# Shaping a nanobody against an OmpR/PhoB-type domain

The nanobody covered a largely helical surface of its target, an OmpR/PhoB-type domain-containing protein from Rhodanobacteraceae. Strands and loops bordered the helices, and charged side chains lay among nonpolar ones. All structures were computed, and every statement about binding was inferred from them rather than measured.

Target sequence: MPRSELDEHWFYQCDDIIVDPHAHRLERAGRDRPLEPKAYAVLLTLLEQAGDVVDKTTLLDTAWGHRHVTPGVLAHAISQLRQALGDSALHPRYIATVHTIGYRFIGKVHRRPRFAPAWLRAPGDALIRP

Starting nanobody: QVQLQESGGGLVQAGGSLRLSCTTSGFTSDVDTYSWFRQAPGEEREFVGAIKIALGDTDYADSVKGRFTISRDNAKNTFYLQMNSLKTEDTAVYYCAKKVPRKDGGVIKPKYYWGQGTQVTVSS

This is the structural model for those sequences.
């Protein structure tokens, strides 16, 4: 789903991990976990494709685009993500390495609305549809 | 299936302006990149600029910085290339392009989608 100004009210959730694509925020266990912008873009790509292997070229392209990059920028971004997520390369809970190919997000991911319109709130109030 | 269609090309005098449009259809992604390329006769296709959907981050070729601006509408169905202070060396066929993560053989790989191109001619 493309994001627009009207779509800024949703987020990804996996366990105690909250990722808000519009605020560029990662929270884990209720605490903000800062990330470099390129690492954040890698994370968004993995979350959107959760469960599937994403090759290194795709991750480099979505985060760095047409810019020339040095070797290892992706590995550095993955290391930063693992640290922020409390993850491990050897025993991954969230980001698995797929040898020679790329990476896979292996946690169960839900896409959730951040806010509901007031007319959809129901406890004690009747729902009124236009 | 992603489809792209450019419009807005034409003939303009040096120093003038044009705005190209690229209308997209098909599925989209939070991490899509929309790009403009151009190709003059006898030359290789050249990157002009790009916008990343997630951050609104833009990048431009040095030859067009300060003169060209990429933007998009709120519905994300159309993105634009505003070309100001046009020079004769800007004459080319302009292509919009979209790079989309797509599953191929069990792996998410980049897939490029291209428009058909629109001619821009800058006369002296």
């Amino acid at each position: 789903m493309p994001r627009s100004e009207l779509d800024e009210h949703w987020f990804y959730q996996c366990d105690d991990i909250i990722v808000d694509p519009h605020a560029h925020r990662l929270e884990r266990a209720g605490r903000d976990r800062p990330l470099e912008p390129k690492a954040y873009a890698v994370l968004l790509t993995l979350l959107e494709q959760a469960g599937d292997v994403v090759d290194k070229t795709t991750l480099l392209d979505t985060a760095w685009g047409h810019r020339h990059v040095t070797p290892g920028v992706l590995a550095h971004a993955i290391s930063q993500l693992r640290q922020a997520l409390g993850d491990s390369a050897l025993h991954p809970r969230y980001i698995a390495t797929v040898h020679t190919i790329g990476y896979r997000f292996i946690g169960k991911v839900h896409r959730r609305p951040r806010f509901a319109p007031a007319w959809l709130r129901a406890p004690g109030d009747a729902l009124i549809r236009p | 299936q992603v489809q792209l269609q450019e419009s807005g090309g034409g003939l303009v005098q040096a120093g003038g302006s044009l705005r190209l449009s690229c209308t997209t259809s098909g599925f989209t992604s939070d991490v899509d990149t929309y790009s403009w390329f151009r190709q003059a006769p006898g030359e290789e296709r050249e990157f002009v600029g790009a916008i990343k959907i997630a951050l609104g981050d833009t990048d431009y070729a040095d030859s067009v910085k300060g003169r060209f601006t990429i933007s998009r509408d709120n519905a994300k169905n159309t993105f634009y290339l505003q070309m100001n202070s046009l020079k004769t060396e800007d004459t080319a066929v302009y292509y919009c392009a979209k790079k989309v993560p797509r599953k191929d053989g069990g792996v998410i790989k980049p897939k490029y989608y291209w428009g058909q191109g629109t001619q821009v001619t800058v006369s002296s």

Numbering is sequential along each chain and follows no antibody scheme. At the start, the binder's first recognition loop, CDR1, met target Y12, L44, T45, E48 and T62. CDR2 lay near target H24, K38 and G65, while CDR3 ran along the target's stretch from Q49 to D61. Each variant was made from the best design so far and compared with it.

## 1. D30→G

The predicted effect of D30→G in CDR1 was negative. The aspartate had hydrogen-bonded to target Y12 and made a backbone hydrogen bond with target E48, despite their like charges. The variant could not be placed reliably on the target. Glycine may have loosened the loop as well as removing a side-chain contact.

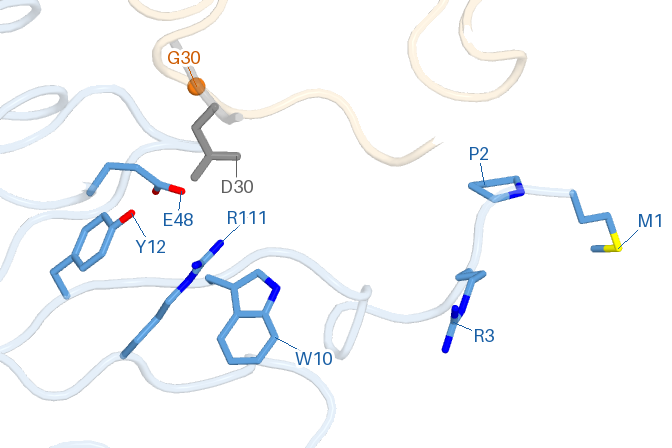
D30→G near target W10, Y12 and E48, with the old side chain gray, the new one orange and target residues blue. Here and below, any dashes link polar atoms that lie close in one sampled model; the text follows the consensus of the predictions, so the two can differ.

## 2. K52→N + L55→N

With K52→N + L55→N in CDR2, the nanobody was predicted to bind worse. K52 had rested against target G65, close to the positive K38, and L55 had grazed target H24. No dependable binding arrangement emerged, so the loss could not be traced to a contact or to either change.

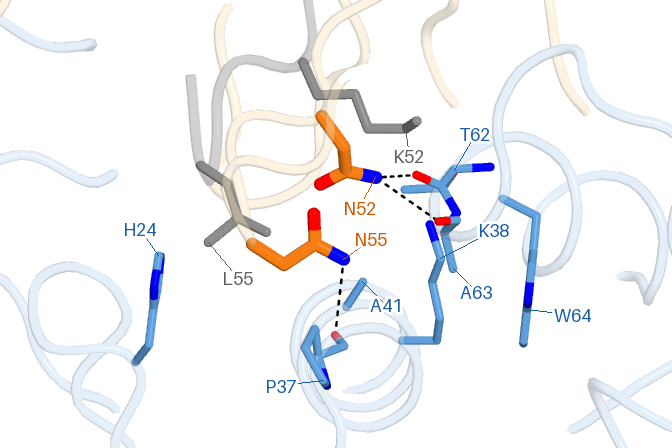
K52→N + L55→N with target H24, K38 and T62.

## 3. D30→I + P110→Q

D30→I + P110→Q gave a better predicted binder. I30 packed against target L6, W10 and P21 and removed a negative charge near target E48. In CDR3, proline had touched target T57 and T58, whereas glutamine packed against T58 and D61 and hydrogen-bonded with T58 and T62. Either change could have supplied the gain, and both were carried forward.

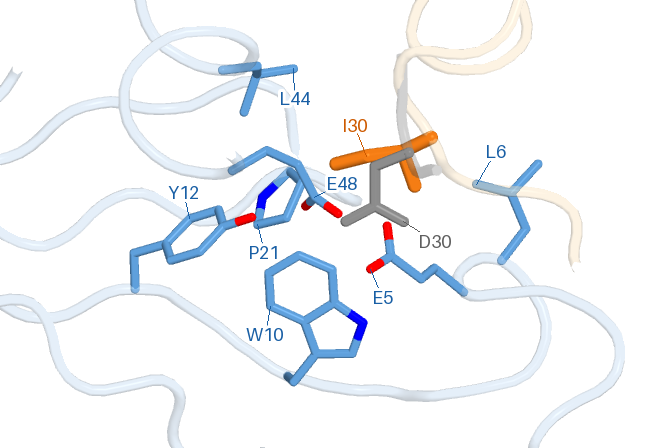
D30→I with target L6, W10, Y12 and P21.

## 4. A54→V

A54→V in CDR2 was expected to enhance affinity and was kept. Valine preserved the backbone hydrogen bond to target H24 and added packing against the helical target residue L44, probably burying more nonpolar surface. Nearby, binder K52 exchanged its contact with target A63 for a hydrogen bond to the T62 backbone.

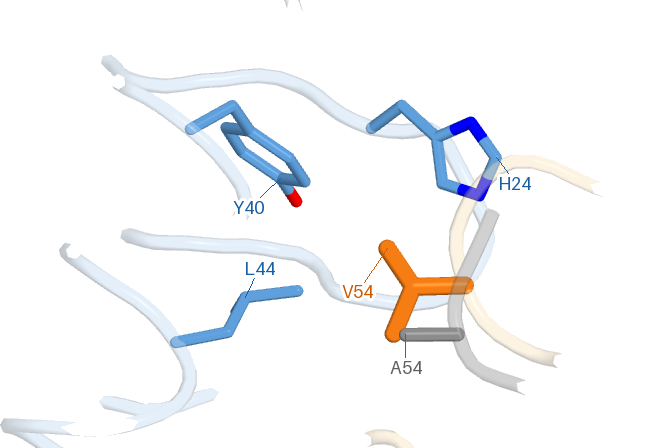
A54→V with target H24, Y40 and L44.

## 5. F27→V + V54→T

F27→V + V54→T left predicted binding about the same and was not adopted. Binder position 27 lost a faint contact with target E48. Threonine, branched like valine, still packed against target L44, although the backbone hydrogen bond to H24 disappeared. Shape may have mattered more here than that bond.

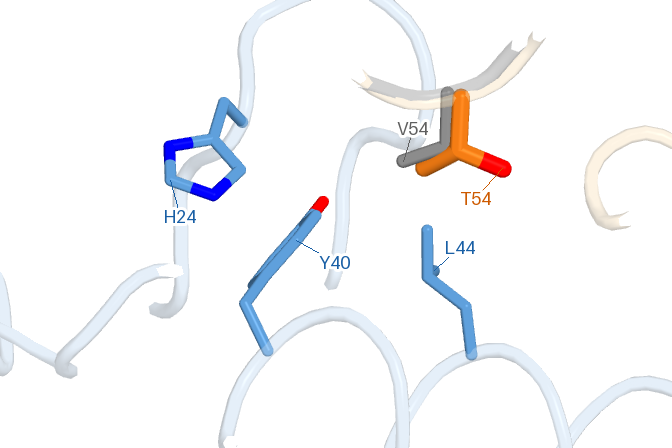
V54→T with target H24, Y40 and L44.

## 6. I53→A + D104→Q

The variant carrying I53→A + D104→Q was predicted to bind better, and both changes were retained. Neither position, in CDR2 and CDR3 respectively, touched the target consistently before or after. Binder I30 gained packing against target L44 and a backbone hydrogen bond to E48, suggesting an indirect effect that could not be assigned to either change.

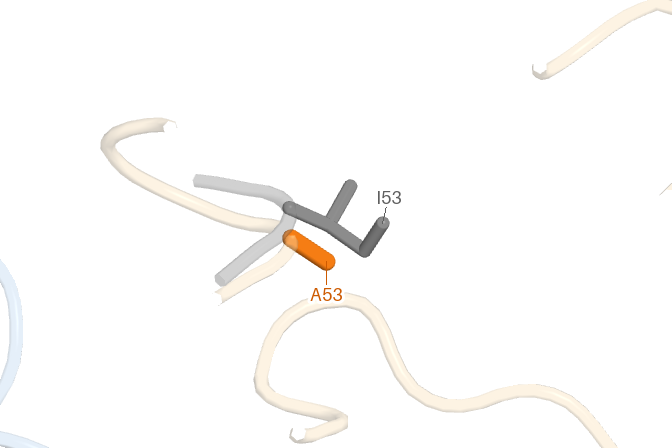
I53→A, with no target residue close enough to be drawn.

## 7. K52→E + D57→Y

K52→E + D57→Y in CDR2 produced a far poorer predicted binder. Lysine had hydrogen-bonded to the backbone of target D61 and T62, whereas glutamate only brushed A41 and T62. Tyrosine packed against target P37 but gave up the aspartate's salt bridge to K38. New packing elsewhere apparently could not replace these polar contacts.

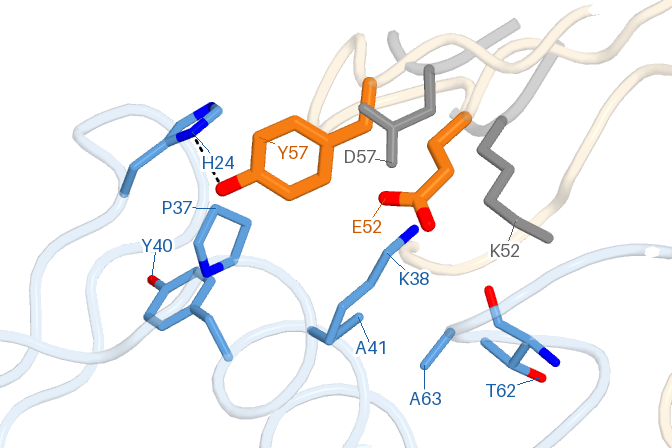
K52→E + D57→Y with target P37, K38, A41 and T62.

## 8. I30→Y + P101→Y

Together, I30→Y + P101→Y were expected to hurt binding. Y30 hydrogen-bonded to target H22 and the W10 backbone but lost the isoleucine's contact with L44. Y101 packed against target T45, T58 and T62, where proline had made only light contact. The binder shifted, perhaps to accommodate the rings, and its D57 lost the salt bridge to target K38.

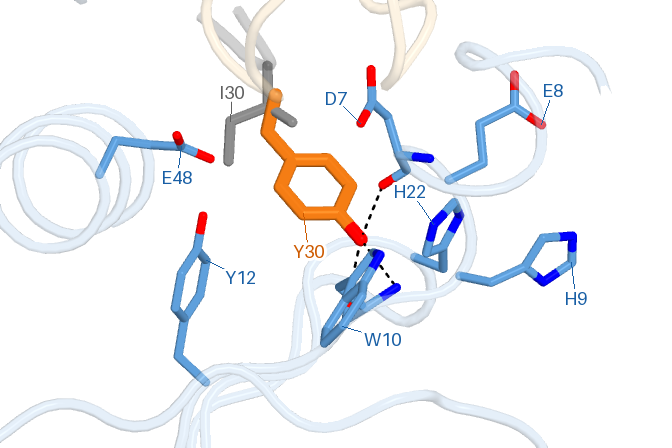
I30→Y with target E8, W10, Y12 and H22.

## 9. D57→I

On its own, D57→I was expected to reduce affinity. The salt bridge to target K38 vanished, and isoleucine found no lasting contact. Binder F37 and L55 gained packing, but the outcome suggested that a charge partner for this lysine was worth more.

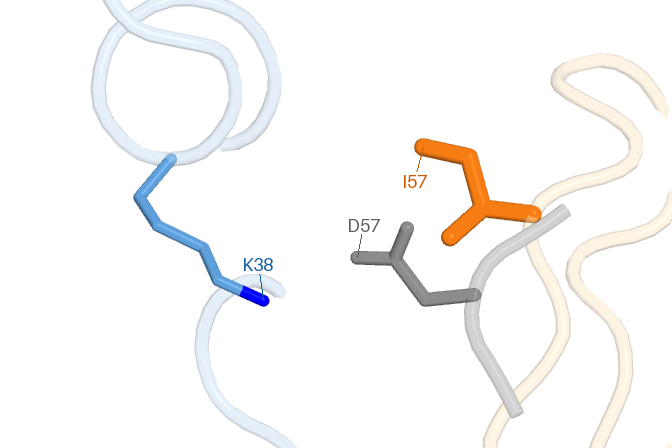
D57→I with target K38.

## 10. K99→H + I108→L

For K99→H + I108→L in CDR3, the predicted effect was strongly negative. K99 had formed a salt bridge with target D61. I108 had nestled against target Q49, D52, V53 and V54, pairing its backbone with those of V53 and D55. The variant's placement was uncertain. Histidine is shorter than lysine and usually neutral, and leucine favors an extended backbone less than isoleucine, so either change could have been responsible.

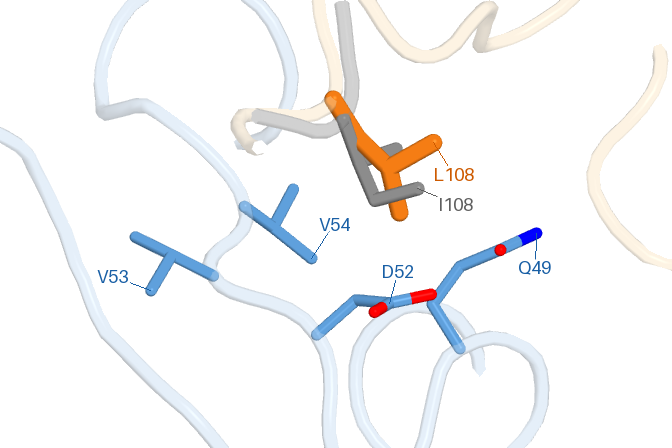
I108→L with target Q49, D52, V53 and V54.

## 11. V54→S

The V54→S variant was predicted to bind far worse. Valine's packing against target L44 and backbone hydrogen bond to H24 gave way to glancing contacts, and binder I30 lost its backbone bond to target E48. Since threonine had been tolerated in variant 5, the likely problem was serine's missing bulk more than its hydroxyl.

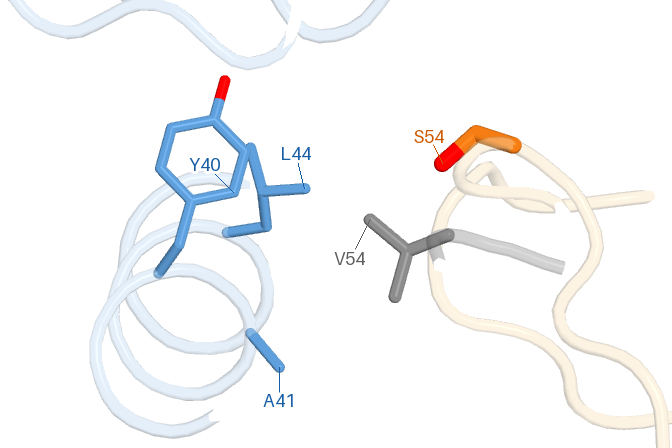
V54→S with target Y40, A41 and L44.

## 12. V54→M + Q110→H

V54→M + Q110→H made a poorer predicted binder. Methionine touched target W10 in place of H24 and L44, while histidine kept the glutamine's contacts with target T58 and D61 and added T62. The binder moved, breaking the salt bridge from its D57 to target K38. A poor fit of the longer methionine was plausible, though it was not tested alone.

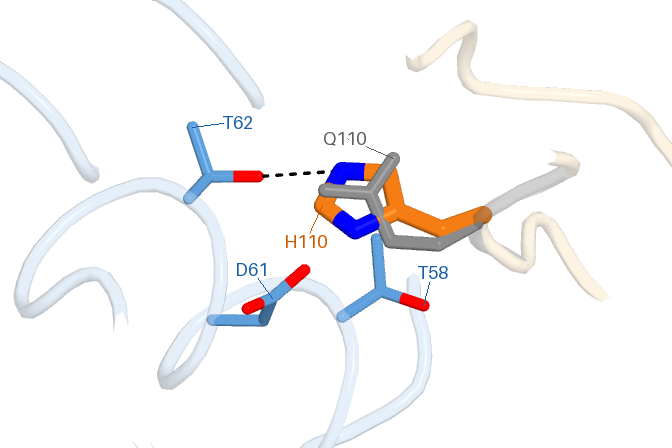
Q110→H with target T58, D61 and T62.

## 13. K103→R

K103→R in CDR3 had a negative predicted effect. Arginine preserved the salt bridge to target D52 but lacked the lysine's packing against that residue. So small a difference in contacts offered no firm explanation.

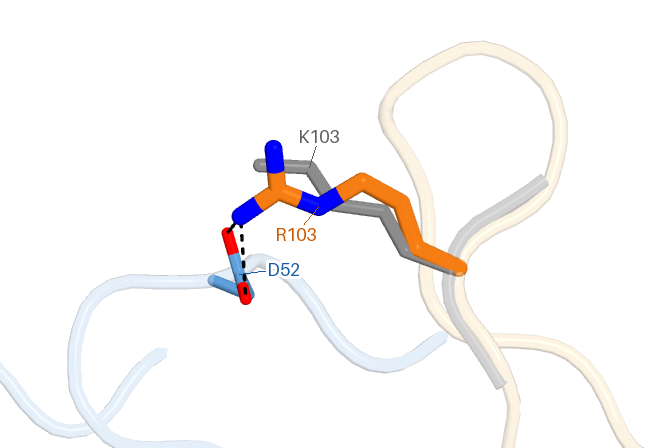
K103→R with target D52.

## 14. Y34→D

Y34→D in CDR1 was expected to enhance affinity greatly and was carried forward. Neither tyrosine nor aspartate held a steady contact with the target, and binder I30 lost its packing against target L44. The contacts did not explain the gain.

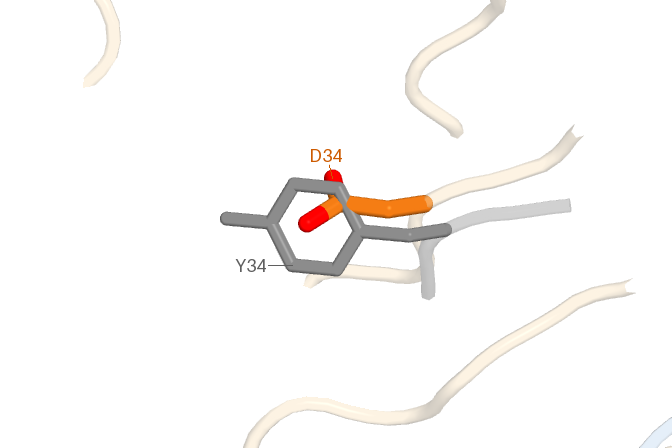
Y34→D, with no target residue near enough to be shown.

## 15. T28→V + S29→R

The CDR1 pair T28→V + S29→R was expected to hurt binding. Valine lost the threonine's light touch on target E48, and arginine replaced the serine's hydrogen bond to E48 with a salt bridge. Restraining and desolvating a long charged side chain can offset such a bridge, although the valine could also have caused the loss.

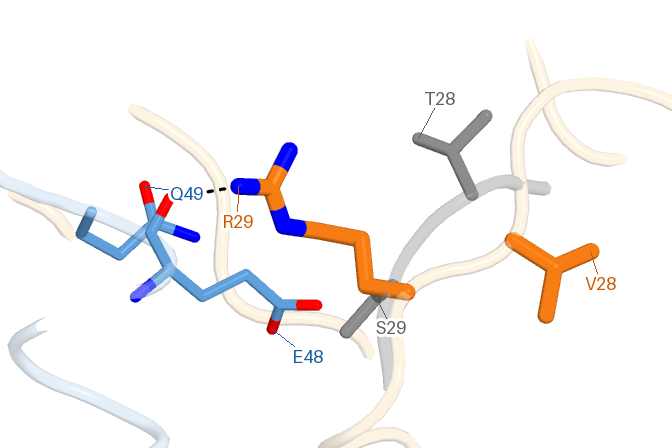
T28→V + S29→R with target E48 and Q49.

## 16. K103→R

Made in the design that now carried D34, K103→R left predicted binding essentially unchanged, and lysine stayed. Arginine again kept the salt bridge to target D52 without the packing. It offered no predicted advantage in either background, but the lost packing did not carry a consistent cost.

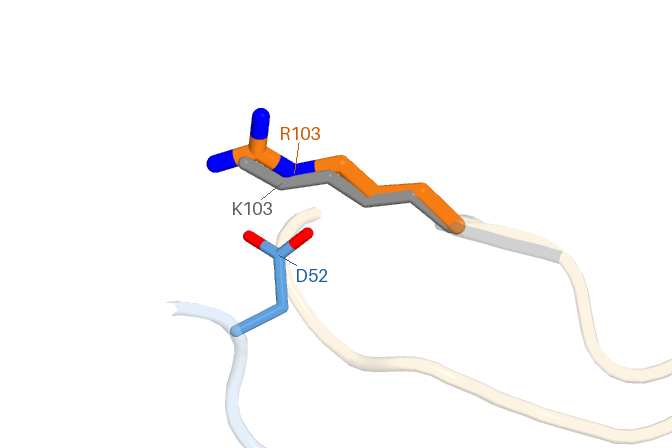
K103→R beside target D52.

## 17. V54→I

The predicted effect of V54→I was neutral, so valine remained. In the best design so far, valine packed against target Y40, A41 and L44. Isoleucine kept A41, L44 and the backbone hydrogen bond to H24, consistent with a site suited to side chains that branch next to the backbone.

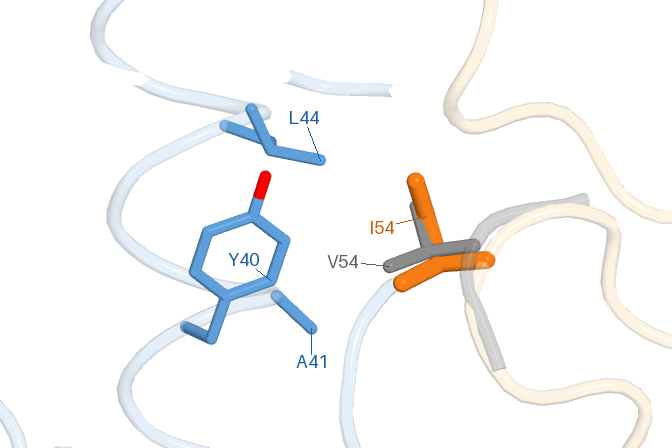
V54→I with target Y40, A41 and L44.

## 18. V107→D + Q110→Y

With V107→D + Q110→Y in CDR3, the nanobody was predicted to bind worse. Valine had packed against target D55 and I101; aspartate touched V53 and I101 but brought a negative charge close to D55. Tyrosine traded the glutamine's hydrogen bond to target D61 for bonds to T62. Charge repulsion was a plausible cause, but the two changes were not separated.

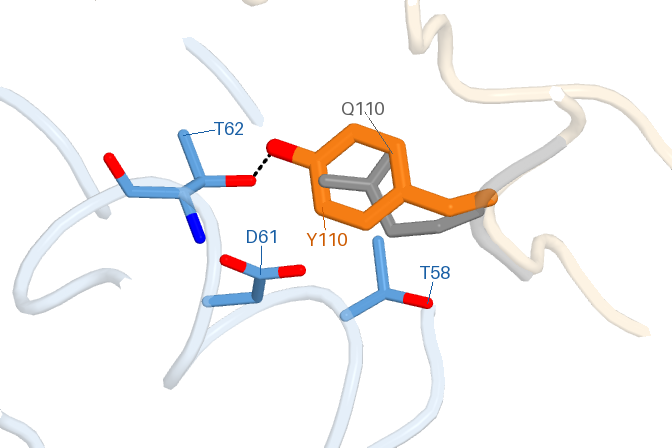
Q110→Y with target T58, D61 and T62.

## The resulting design

Variant 14 was the best design overall and was predicted to bind far better than the start. It carried D30→I + Y34→D + I53→A + A54→V + D104→Q + P110→Q, and its interface was modelled with confidence.

Final sequence: QVQLQESGGGLVQAGGSLRLSCTTSGFTSIVDTDSWFRQAPGEEREFVGAIKAVLGDTDYADSVKGRFTISRDNAKNTFYLQMNSLKTEDTAVYYCAKKVPRKQGGVIKQKYYWGQGTQVTVSS

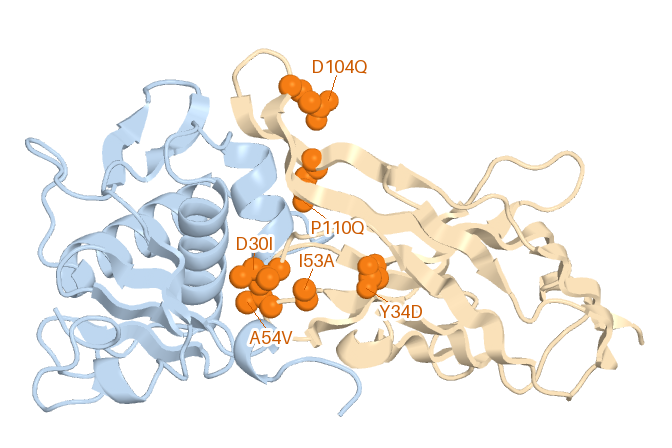
The whole final complex, with the target pale blue, the binder pale orange and side chains that differ from the start as orange spheres.

## What this target wants from a binder

The predictions favored nonpolar side chains of moderate size in CDR1 and CDR2. Binder position 54 gave the clearest evidence: valine or isoleucine suited the patch around target L44, threonine was tolerated, and alanine and serine fared worse. Isoleucine at binder position 30, introduced together with Q110, covered target W10, Y12 and P21.

In CDR3, the favored design paired the backbone of I108 with target V53 and D55, kept V107 uncharged beside target D55, and set polar Q110 against target T58 and D61. Complementary charges linked binder D57 to target K38, D59 to R67, K99 to D61 and K103 to D52, though only the D57 charge was removed in isolation. Binder S29 and K52 supplied hydrogen bonds. Away from direct contact, the predictions also favored binder D34 and the combination of A53 and Q104.

The predictions argued against glycine at binder position 30, a small side chain at 54 and loss of the acid at 57. More tentatively, because these changes came in pairs, they disfavored replacing binder K52, K99 or I108, placing an acid beside target D55, and adding bulky side chains that made new contacts while shifting the binder out of its existing ones.